Interviewer: The target is UPF0102 protein COW06_02450, from unclassified Candidatus Gracilibacteria.

Target sequence: MTLSSRTVGDKAELLAIDYLQKHDYEIIETNFVASKGGEVDIIAKKDGITVFFEVKYRSSESYGSAVETFSRTKKRRFLFAVRWYCMKQKIKEESVRIDFIAIQKMPTSHRLTHFKNVEMN

Starting minibinder: MREKLERLERNPDLDADEAFEAYDALQDASDEVLDLLYEVMYFKFKAAETEDPEEKERYREEARRVIREILARV

Predicted starting complex, target first:
């Protein structure tokens, strides 16, 4: 199997993975799906902590910033997927963290912002 | 919502789609009810992991008990 059998066109996720690897995160899994609607974009590990990432990409600079809060529904689906993964992998809740990566397209580049330890309540 | 919980009760095994459907149906429920649903998932997971038949059935019974508690609250 190669990455070419997936939608490699998701440039935001590739940029996030490159960033994480350069910052000493070990990529464990990408595009984890727990059920019909629960998913996590990237799961990585650093310093004994398992970190669950949501990656957001914005292709324009209209009125919104690259930083966007989850809708209530997306938060619930994301948390379900995190809880499911932790249960199946026997990961303790005190050893996990949730981060947000925002990637915004600029005229000639991309801006990446890494928000650590995001509250999902 | 009751249908999703009753389906969970009838199935002794942990099924991700069934668990998610119940979770989704409970989107307006209290944190206490949501915690009970996570307990159901935990007990079903433990039952699947357990080889001793008596212990496996005890976990399955615990899952059913917690589902009934959720049903009483919703």
């Amino acid at each position: 199997m190669t990455l070419s059998s997936r939608t490699v066109g998701d440039k935001a996720e590739l940029l996030a993975i490159d960033y994480l690897q350069k910052h000493d995160y070990e990529i464990i899994e990408t595009n984890f799906v727990a059920s019909k609607g629960g998913e996590v974009d990237i799961i990585a590990k650093k310093d004994g902590i398992t970190v669950f990432f949501e990656v957001k990409y914005r292709s324009s600079e209209s009125y919104g910033s690259a930083v966007e809060t989850f809708s209530r529904t997306k938060k619930r689906r994301f948390l379900f997927a995190v809880r499911w993964y932790c249960m199946k992998q026997k990961i303790k809740e005190e050893s996990v963290r949730i981060d947000f990566i925002a990637i915004q397209k600029m005229p000639t580049s991309h801006r990446l912002t890494h928000f650590k330890n995001v509250e999902m309540n | 919502m009751r249908e999703k919980l009753e389906r969970l009760e009838r199935n002794p095994d942990l099924d991700a789609d069934e668990a998610f459907e119940a979770y989704d149906a409970l989107q307006d429920a209290s944190d206490e009810v949501l915690d009970l649903l996570y307990e159901v998932m935990y007990f079903k997971f433990k039952a699947a992991e357990t080889e001793d038949p008596e212990e496996k059935e005890r976990y399955r019974e615990e899952a059913r008990r917690v589902i009934r508690e959720i049903l009483a609250r919703v």

Designer: Every structure here, and every judgment that binding rises, falls or holds, comes from computation rather than measurement.

Interviewer: The binder's Asp17 hydrogen-bonds to the target's Ser35 and touches Lys36, while its Phe45 lies against the target's Met87, Lys88 and Lys90. What do D17R and F45D together do to predicted binding?

Designer: They weaken it greatly, leaving no reliable pose. Arginine may be repelled by Lys36, and aspartate gives up a broad nonpolar surface, but either could be responsible.

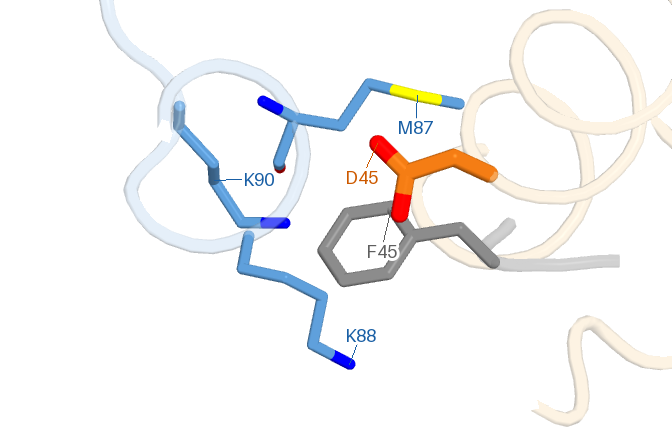
F45D beside the target's Met87, Lys88 and Lys90, with the old side chain gray, the new one orange and target residues blue. Only one of the repeated predictions is pictured each time, with dashes for its possible hydrogen bonds; some don't hold up in repeat predictions, and the text doesn't count them.

Interviewer: The binder's Phe20 rests on the target's Ser35, Arg77 and Phe80. Is F20S predicted to be the better binder?

Designer: No, far worse, with no dependable placement. Serine is probably too small and polar to replace the ring's packing.

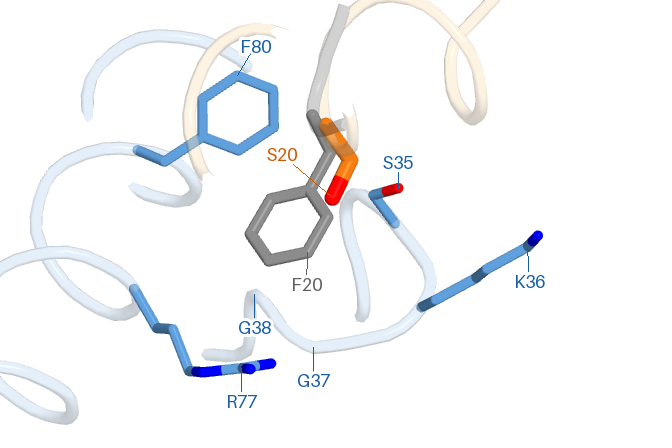
F20S overlaid on the earlier pose, near the target's Ser35, Arg77 and Phe80.

Interviewer: The binder's Ala16 touches the target's Trp84. How would A16D change modelled engagement?

Designer: It weakens engagement, and the pose becomes uncertain. A charge held close to the backbone may be costly to bury beside tryptophan.

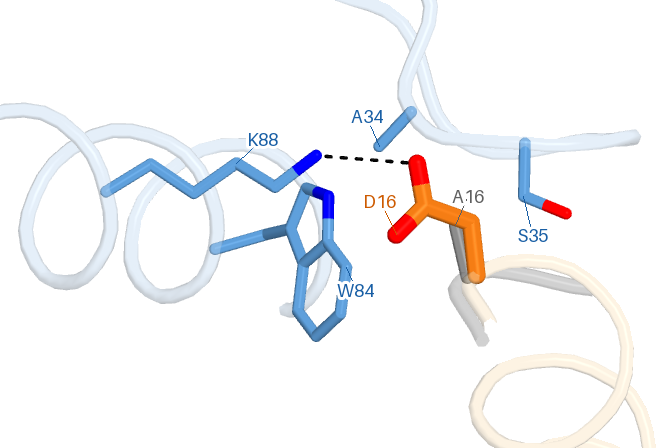
A16D with the target's Ala34, Ser35, Trp84 and Lys88.

Interviewer: The binder's Leu14, in a loop, also meets Trp84, and its Leu34 grazes the target's Arg76. After L14T and L34M, is binding predicted to be more or less avid?

Designer: Much less avid, it seems, and no clear pose emerges. I suspect threonine's hydroxyl suits Trp84 poorly, though L34M could contribute.

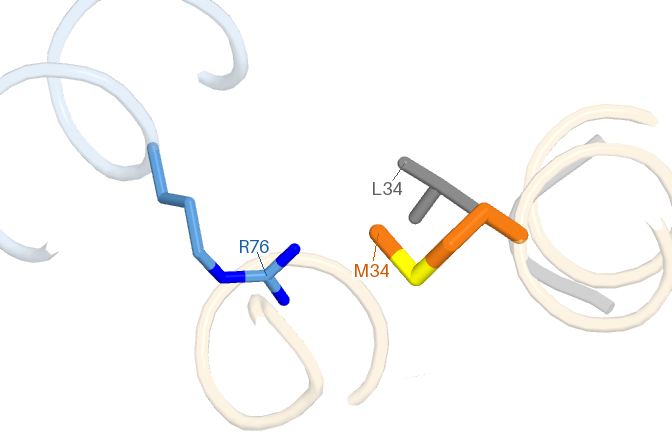
L34M overlaid on the earlier pose, near the target's Arg76.

Interviewer: After L14V alone, at that same Trp84 contact, how well should the binder bind?

Designer: Probably about as well as before, so the template keeps leucine. Val14 still meets Trp84, and the binder's Ala19 and Phe45 now touch it too, although Phe45 loses the target's Lys90. A smaller branched hydrocarbon seems sufficient.

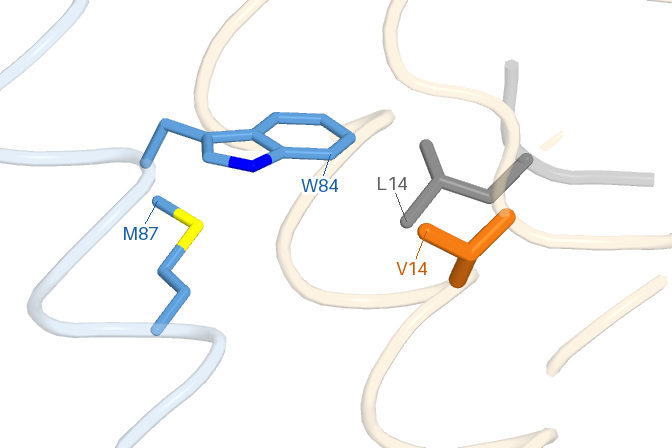
L14V beside the target's Trp84 and Met87.

Interviewer: The binder's Ala19, in its second helix, sits against the target's Phe80. Would leaving A19Y off the panel mean missing a better binder?

Designer: No, predicted binding declines sharply, with no trustworthy pose. Alanine probably allows a close approach that a bulky ring obstructs.

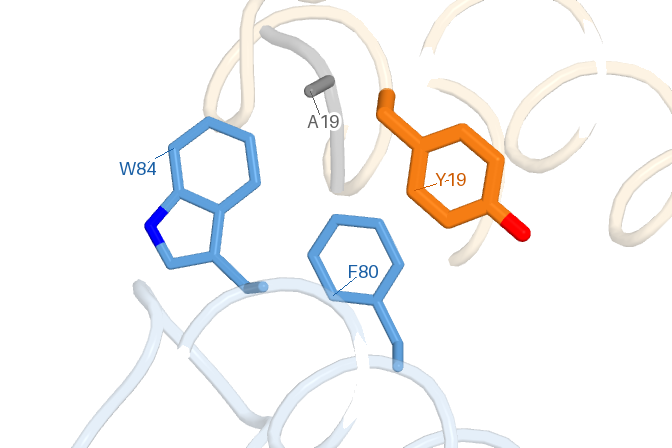
A19Y beside the target's Phe80 and Trp84.

Interviewer: Back at the binder's Leu14, against Trp84, what does L14K do to computed binding?

Designer: It weakens it severely, and the binder finds no settled position. Lysine's long, charged chain is probably a poor substitute for compact nonpolar packing.

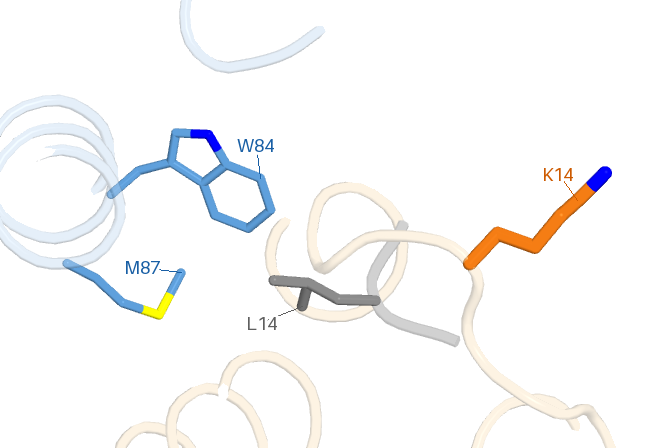
L14K overlaid on the earlier pose, near the target's Trp84 and Met87.

Interviewer: The binder's Lys46, in its third helix, makes no lasting target contact. Is K46R predicted to be the better binder?

Designer: Yes, predicted better, and it becomes the template. Arg46 makes no lasting contact either, so the contacts don't explain the gain.

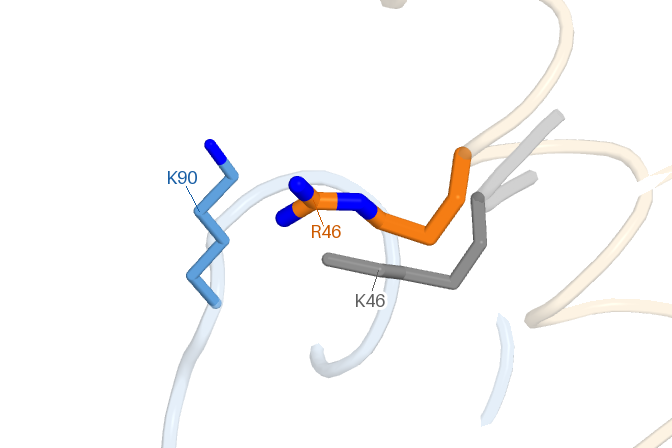
K46R with the target's Lys90.

Interviewer: How would A16Q, replacing the binder's alanine against Trp84, change modelled engagement?

Designer: It leaves engagement about unchanged, so alanine stays. Gln16 keeps Trp84, reaches the target's Ala34 and Ser35, and hydrogen-bonds to the Ser35 backbone. Extra contacts need not bring a gain. Still, glutamine fits, which suggests that aspartate's problem is charge rather than size.

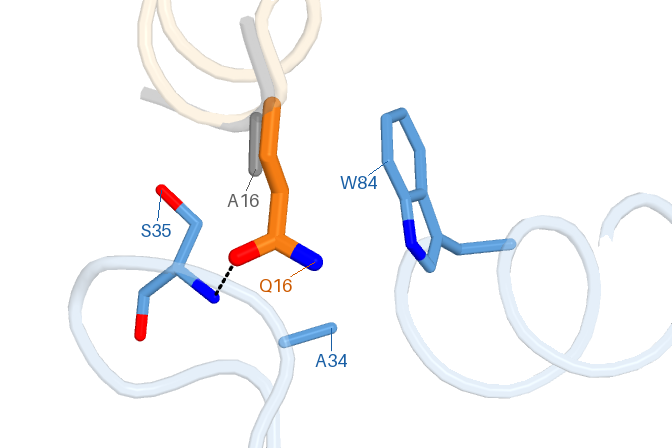
A16Q beside the target's Ala34, Ser35 and Trp84.

Interviewer: The binder's Phe20 touches the target's Ser35, Arg77 and Phe80, while its Ala48 has no persistent partner. After F20Y and A48S, is predicted binding more or less avid?

Designer: More avid, it seems, and both enter the template. Tyr20 keeps Arg77 and Phe80 and touches the target's Gly37 in place of Ser35. Ser48 stays out of contact. Keeping the ring while adding a hydroxyl may suit this partly polar site, but neither substitution is tested alone.

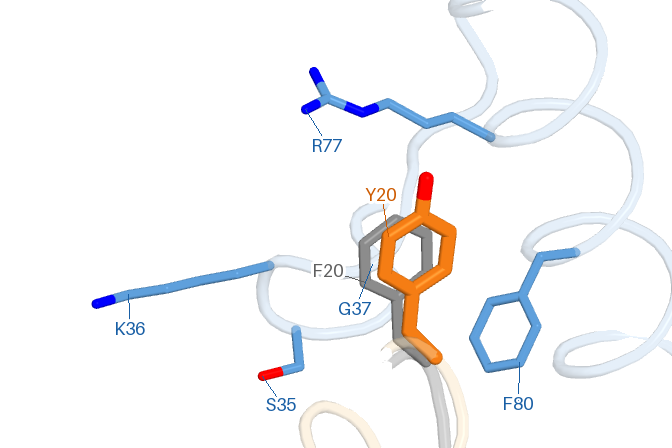
F20Y among the target's Ser35, Gly37, Arg77 and Phe80.

Interviewer: The binder's Phe45 lies along the target's Met87, Lys88 and Lys90. After F45Y, how well should it bind?

Designer: Probably less well than before. Tyr45 keeps Met87 and Lys88 but loses Lys90, and the binder's Asp17 loses its hydrogen bond to the target's Ser35. The hydroxyl may shift how the binder sits.

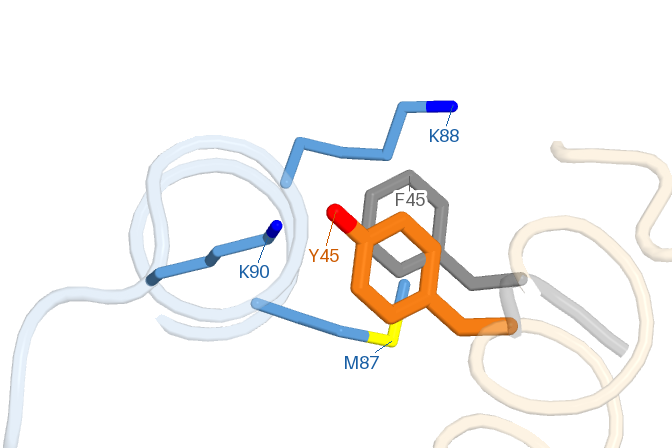
F45Y beside the target's Met87, Lys88 and Lys90.

Interviewer: The template's Tyr20 contacts the target's Gly37, Arg77 and Phe80. Would skipping Y20K mean missing a better binder?

Designer: No, predicted binding falls steeply, without a credible pose. Like serine, lysine lacks the flat ring that seems to matter here, and it brings positive charge near Arg77.

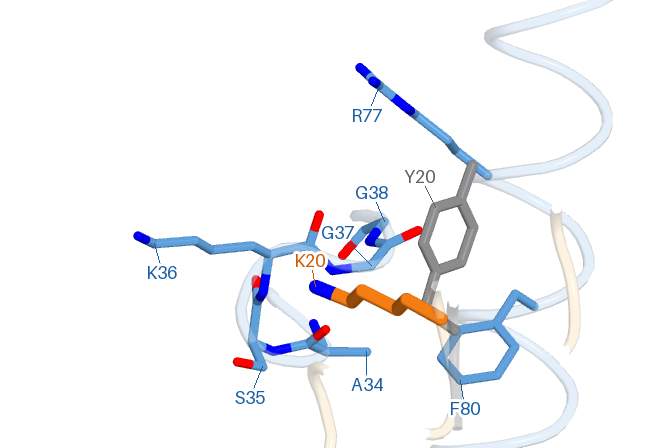
Y20K overlaid on the earlier pose, near the target's Gly37, Arg77 and Phe80.

Interviewer: What does A16L with Y20P do to predicted binding, changing both the binder's alanine against Trp84 and that same tyrosine?

Designer: It weakens it greatly, and the pose is unresolved. Proline removes the ring and probably disrupts the second helix, so this says little about leucine at 16.

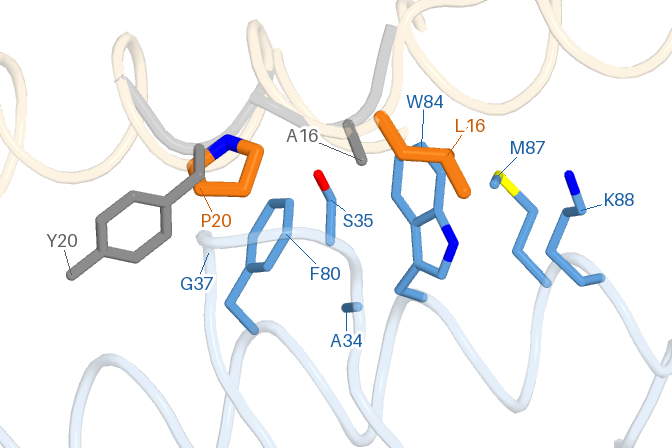
Y20P and A16L overlaid on the earlier pose, near the target's Ser35, Gly37, Phe80 and Trp84.

Interviewer: Is L14M, again replacing the binder's leucine against Trp84, predicted to be the better binder?

Designer: No, far worse. Met14 still touches Trp84, as does the binder's Ala19 now, and its Tyr20 gains a hydrogen bond to the target's Arg77. Its Asp17 loses one to the target's Lys36 backbone. That hardly explains so large a drop. Since valine is tolerated, compact branching may matter along with nonpolar character.

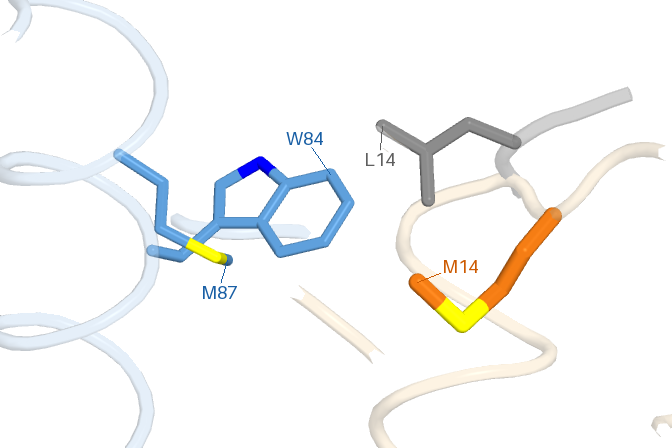
L14M beside the target's Trp84 and Met87.

Interviewer: How would A19F, where the binder's alanine meets the target's Phe80, change modelled engagement?

Designer: It weakens engagement. Phe19 still touches Phe80 and the binder's Tyr20 gains the Arg77 hydrogen bond, but its Asp17 loses the bond to Ser35. Both rings tried at 19 do worse than alanine, which suggests crowding.

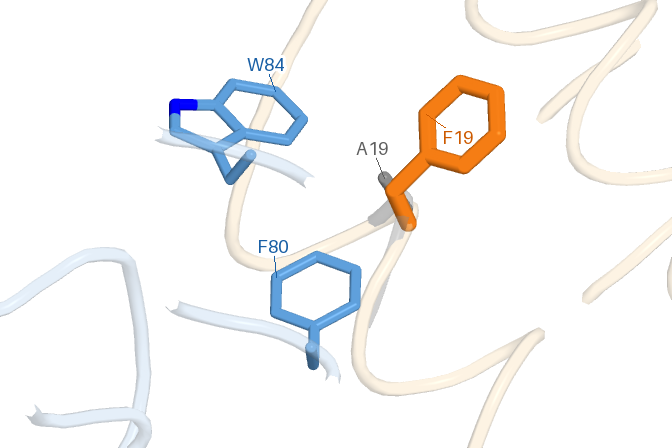
A19F beside the target's Phe80 and Trp84.

Interviewer: The binder's Tyr38, in the third helix, leans on the target's Arg83. After Y38F, is predicted binding more or less avid?

Designer: More avid, it seems, and this is the new template. Phe38 keeps Arg83 and adds the target's Phe80. The binder's Ala19 gains Trp84, and its Tyr42 takes over the Met87 contact from Phe45. Losing the hydroxyl probably lets the ring settle into a nonpolar spot, even though the binder's Arg46 now sits near the like-charged target Lys90.

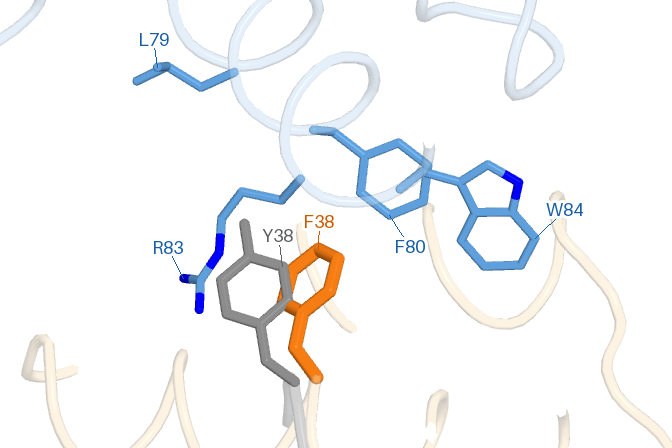
Y38F among the target's Leu79, Phe80, Arg83 and Trp84.

Interviewer: The binder's Gln27, in a loop, touches the target's Arg76, and its Phe38 meets Phe80 and Arg83. After Q27L and F38I, how well should it bind?

Designer: Probably far less well. Leu27 keeps Arg76 and hydrogen-bonds to it through the backbone, but Ile38 retains only Arg83. The binder's Phe45 regains Met87, while its Ala19 loses Trp84, its Asp17 loses the Ser35 bond, and its Tyr23 loses a backbone bond to Arg76. Isoleucine may lack the ring's reach, though the two effects can't be separated.

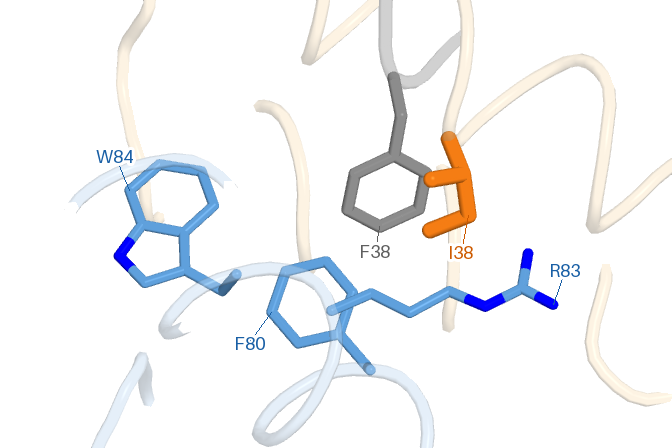
F38I beside the target's Phe80, Arg83 and Trp84.

Interviewer: The binder's Asp15 only brushes Trp84, while its Asp17 hydrogen-bonds to the target's Ser35 and the Lys36 backbone. Would omitting the D15P and D17E variant mean missing a better binder?

Designer: No, predicted binding drops sharply, with no convincing pose. Glutamate may overshoot those hydrogen bonds, or proline may distort the loop leading into the second helix.

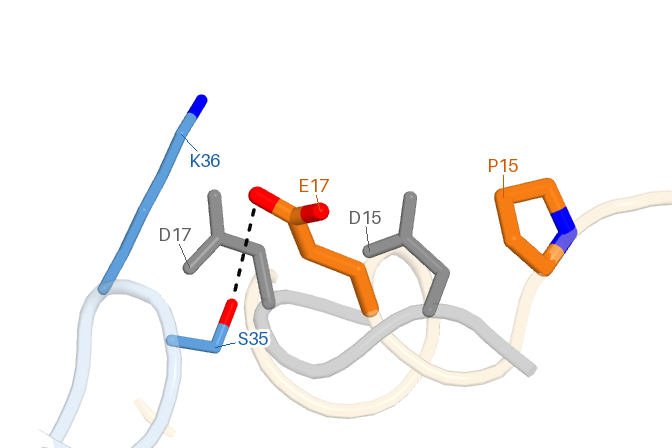
D17E and D15P with the target's Ser35 and Lys36.

Interviewer: What does D15E alone do to computed binding, at that binder position skimming Trp84?

Designer: It weakens it greatly, and no firm pose remains. So slight a contact doesn't explain that. Aspartate often caps the start of a helix, and Asp15 may do so here, positioning its neighbors. That would fit the proline variant too, so D17E can't be assigned the blame there.

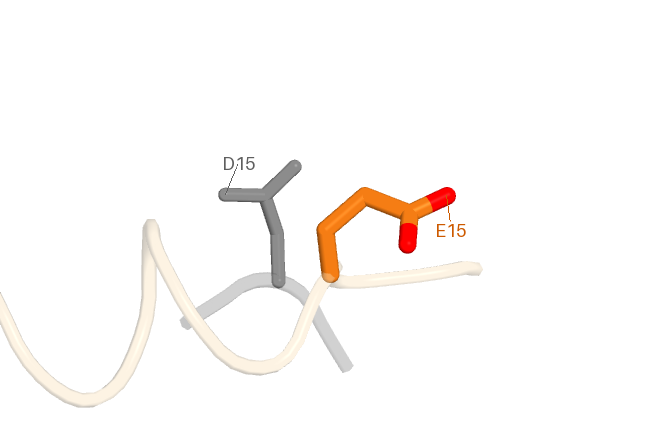
D15E overlaid on the earlier pose, with no target residue close enough to draw.

Interviewer: Which design comes out best overall?

Designer: The template carrying F20Y, Y38F, K46R and A48S. It is predicted to bind far better than the start, with a confidently modelled interface.

Final sequence: MREKLERLERNPDLDADEAYEAYDALQDASDEVLDLLFEVMYFKFRASETEDPEEKERYREEARRVIREILARV

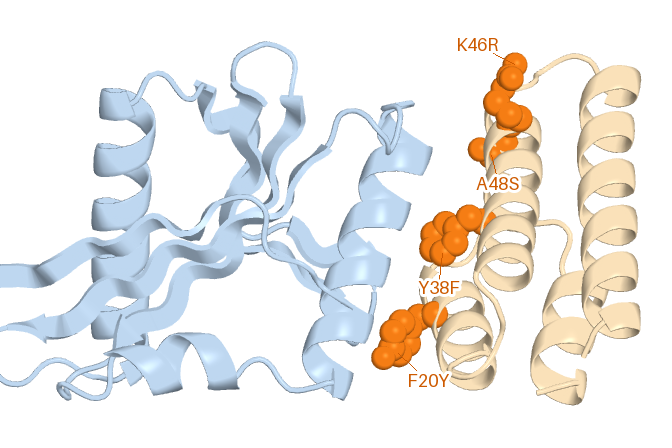
The final complex, with the target pale blue, the binder pale orange and the side chains that differ from the start as orange spheres.

Interviewer: What does this target want from a binder?

Designer: The predictions favor close nonpolar packing on the target helix bearing Phe80, Trp84 and Met87. On the binder, that means a compact branched hydrocarbon at 14, alanine at 19, and alanine or glutamine at 16. They favor an aromatic ring at 20, where the final tyrosine also hydrogen-bonds to the target's Arg77, and phenylalanine over tyrosine at 38 and 45. The binder's Tyr23, Met41 and Tyr42 add packing but are never varied.

Around that core, the final model pairs the binder's Glu21, Asp35 and Glu49 with the target's Lys36, Arg83 and Lys90 respectively, though these salt bridges are untested. The predictions favor keeping the binder's Asp15 and, less certainly, Asp17, along with Arg46 for reasons the contacts don't reveal. They argue against lysine or methionine at 14, aspartate at 16, bulky rings at 19 and losing the ring at 20.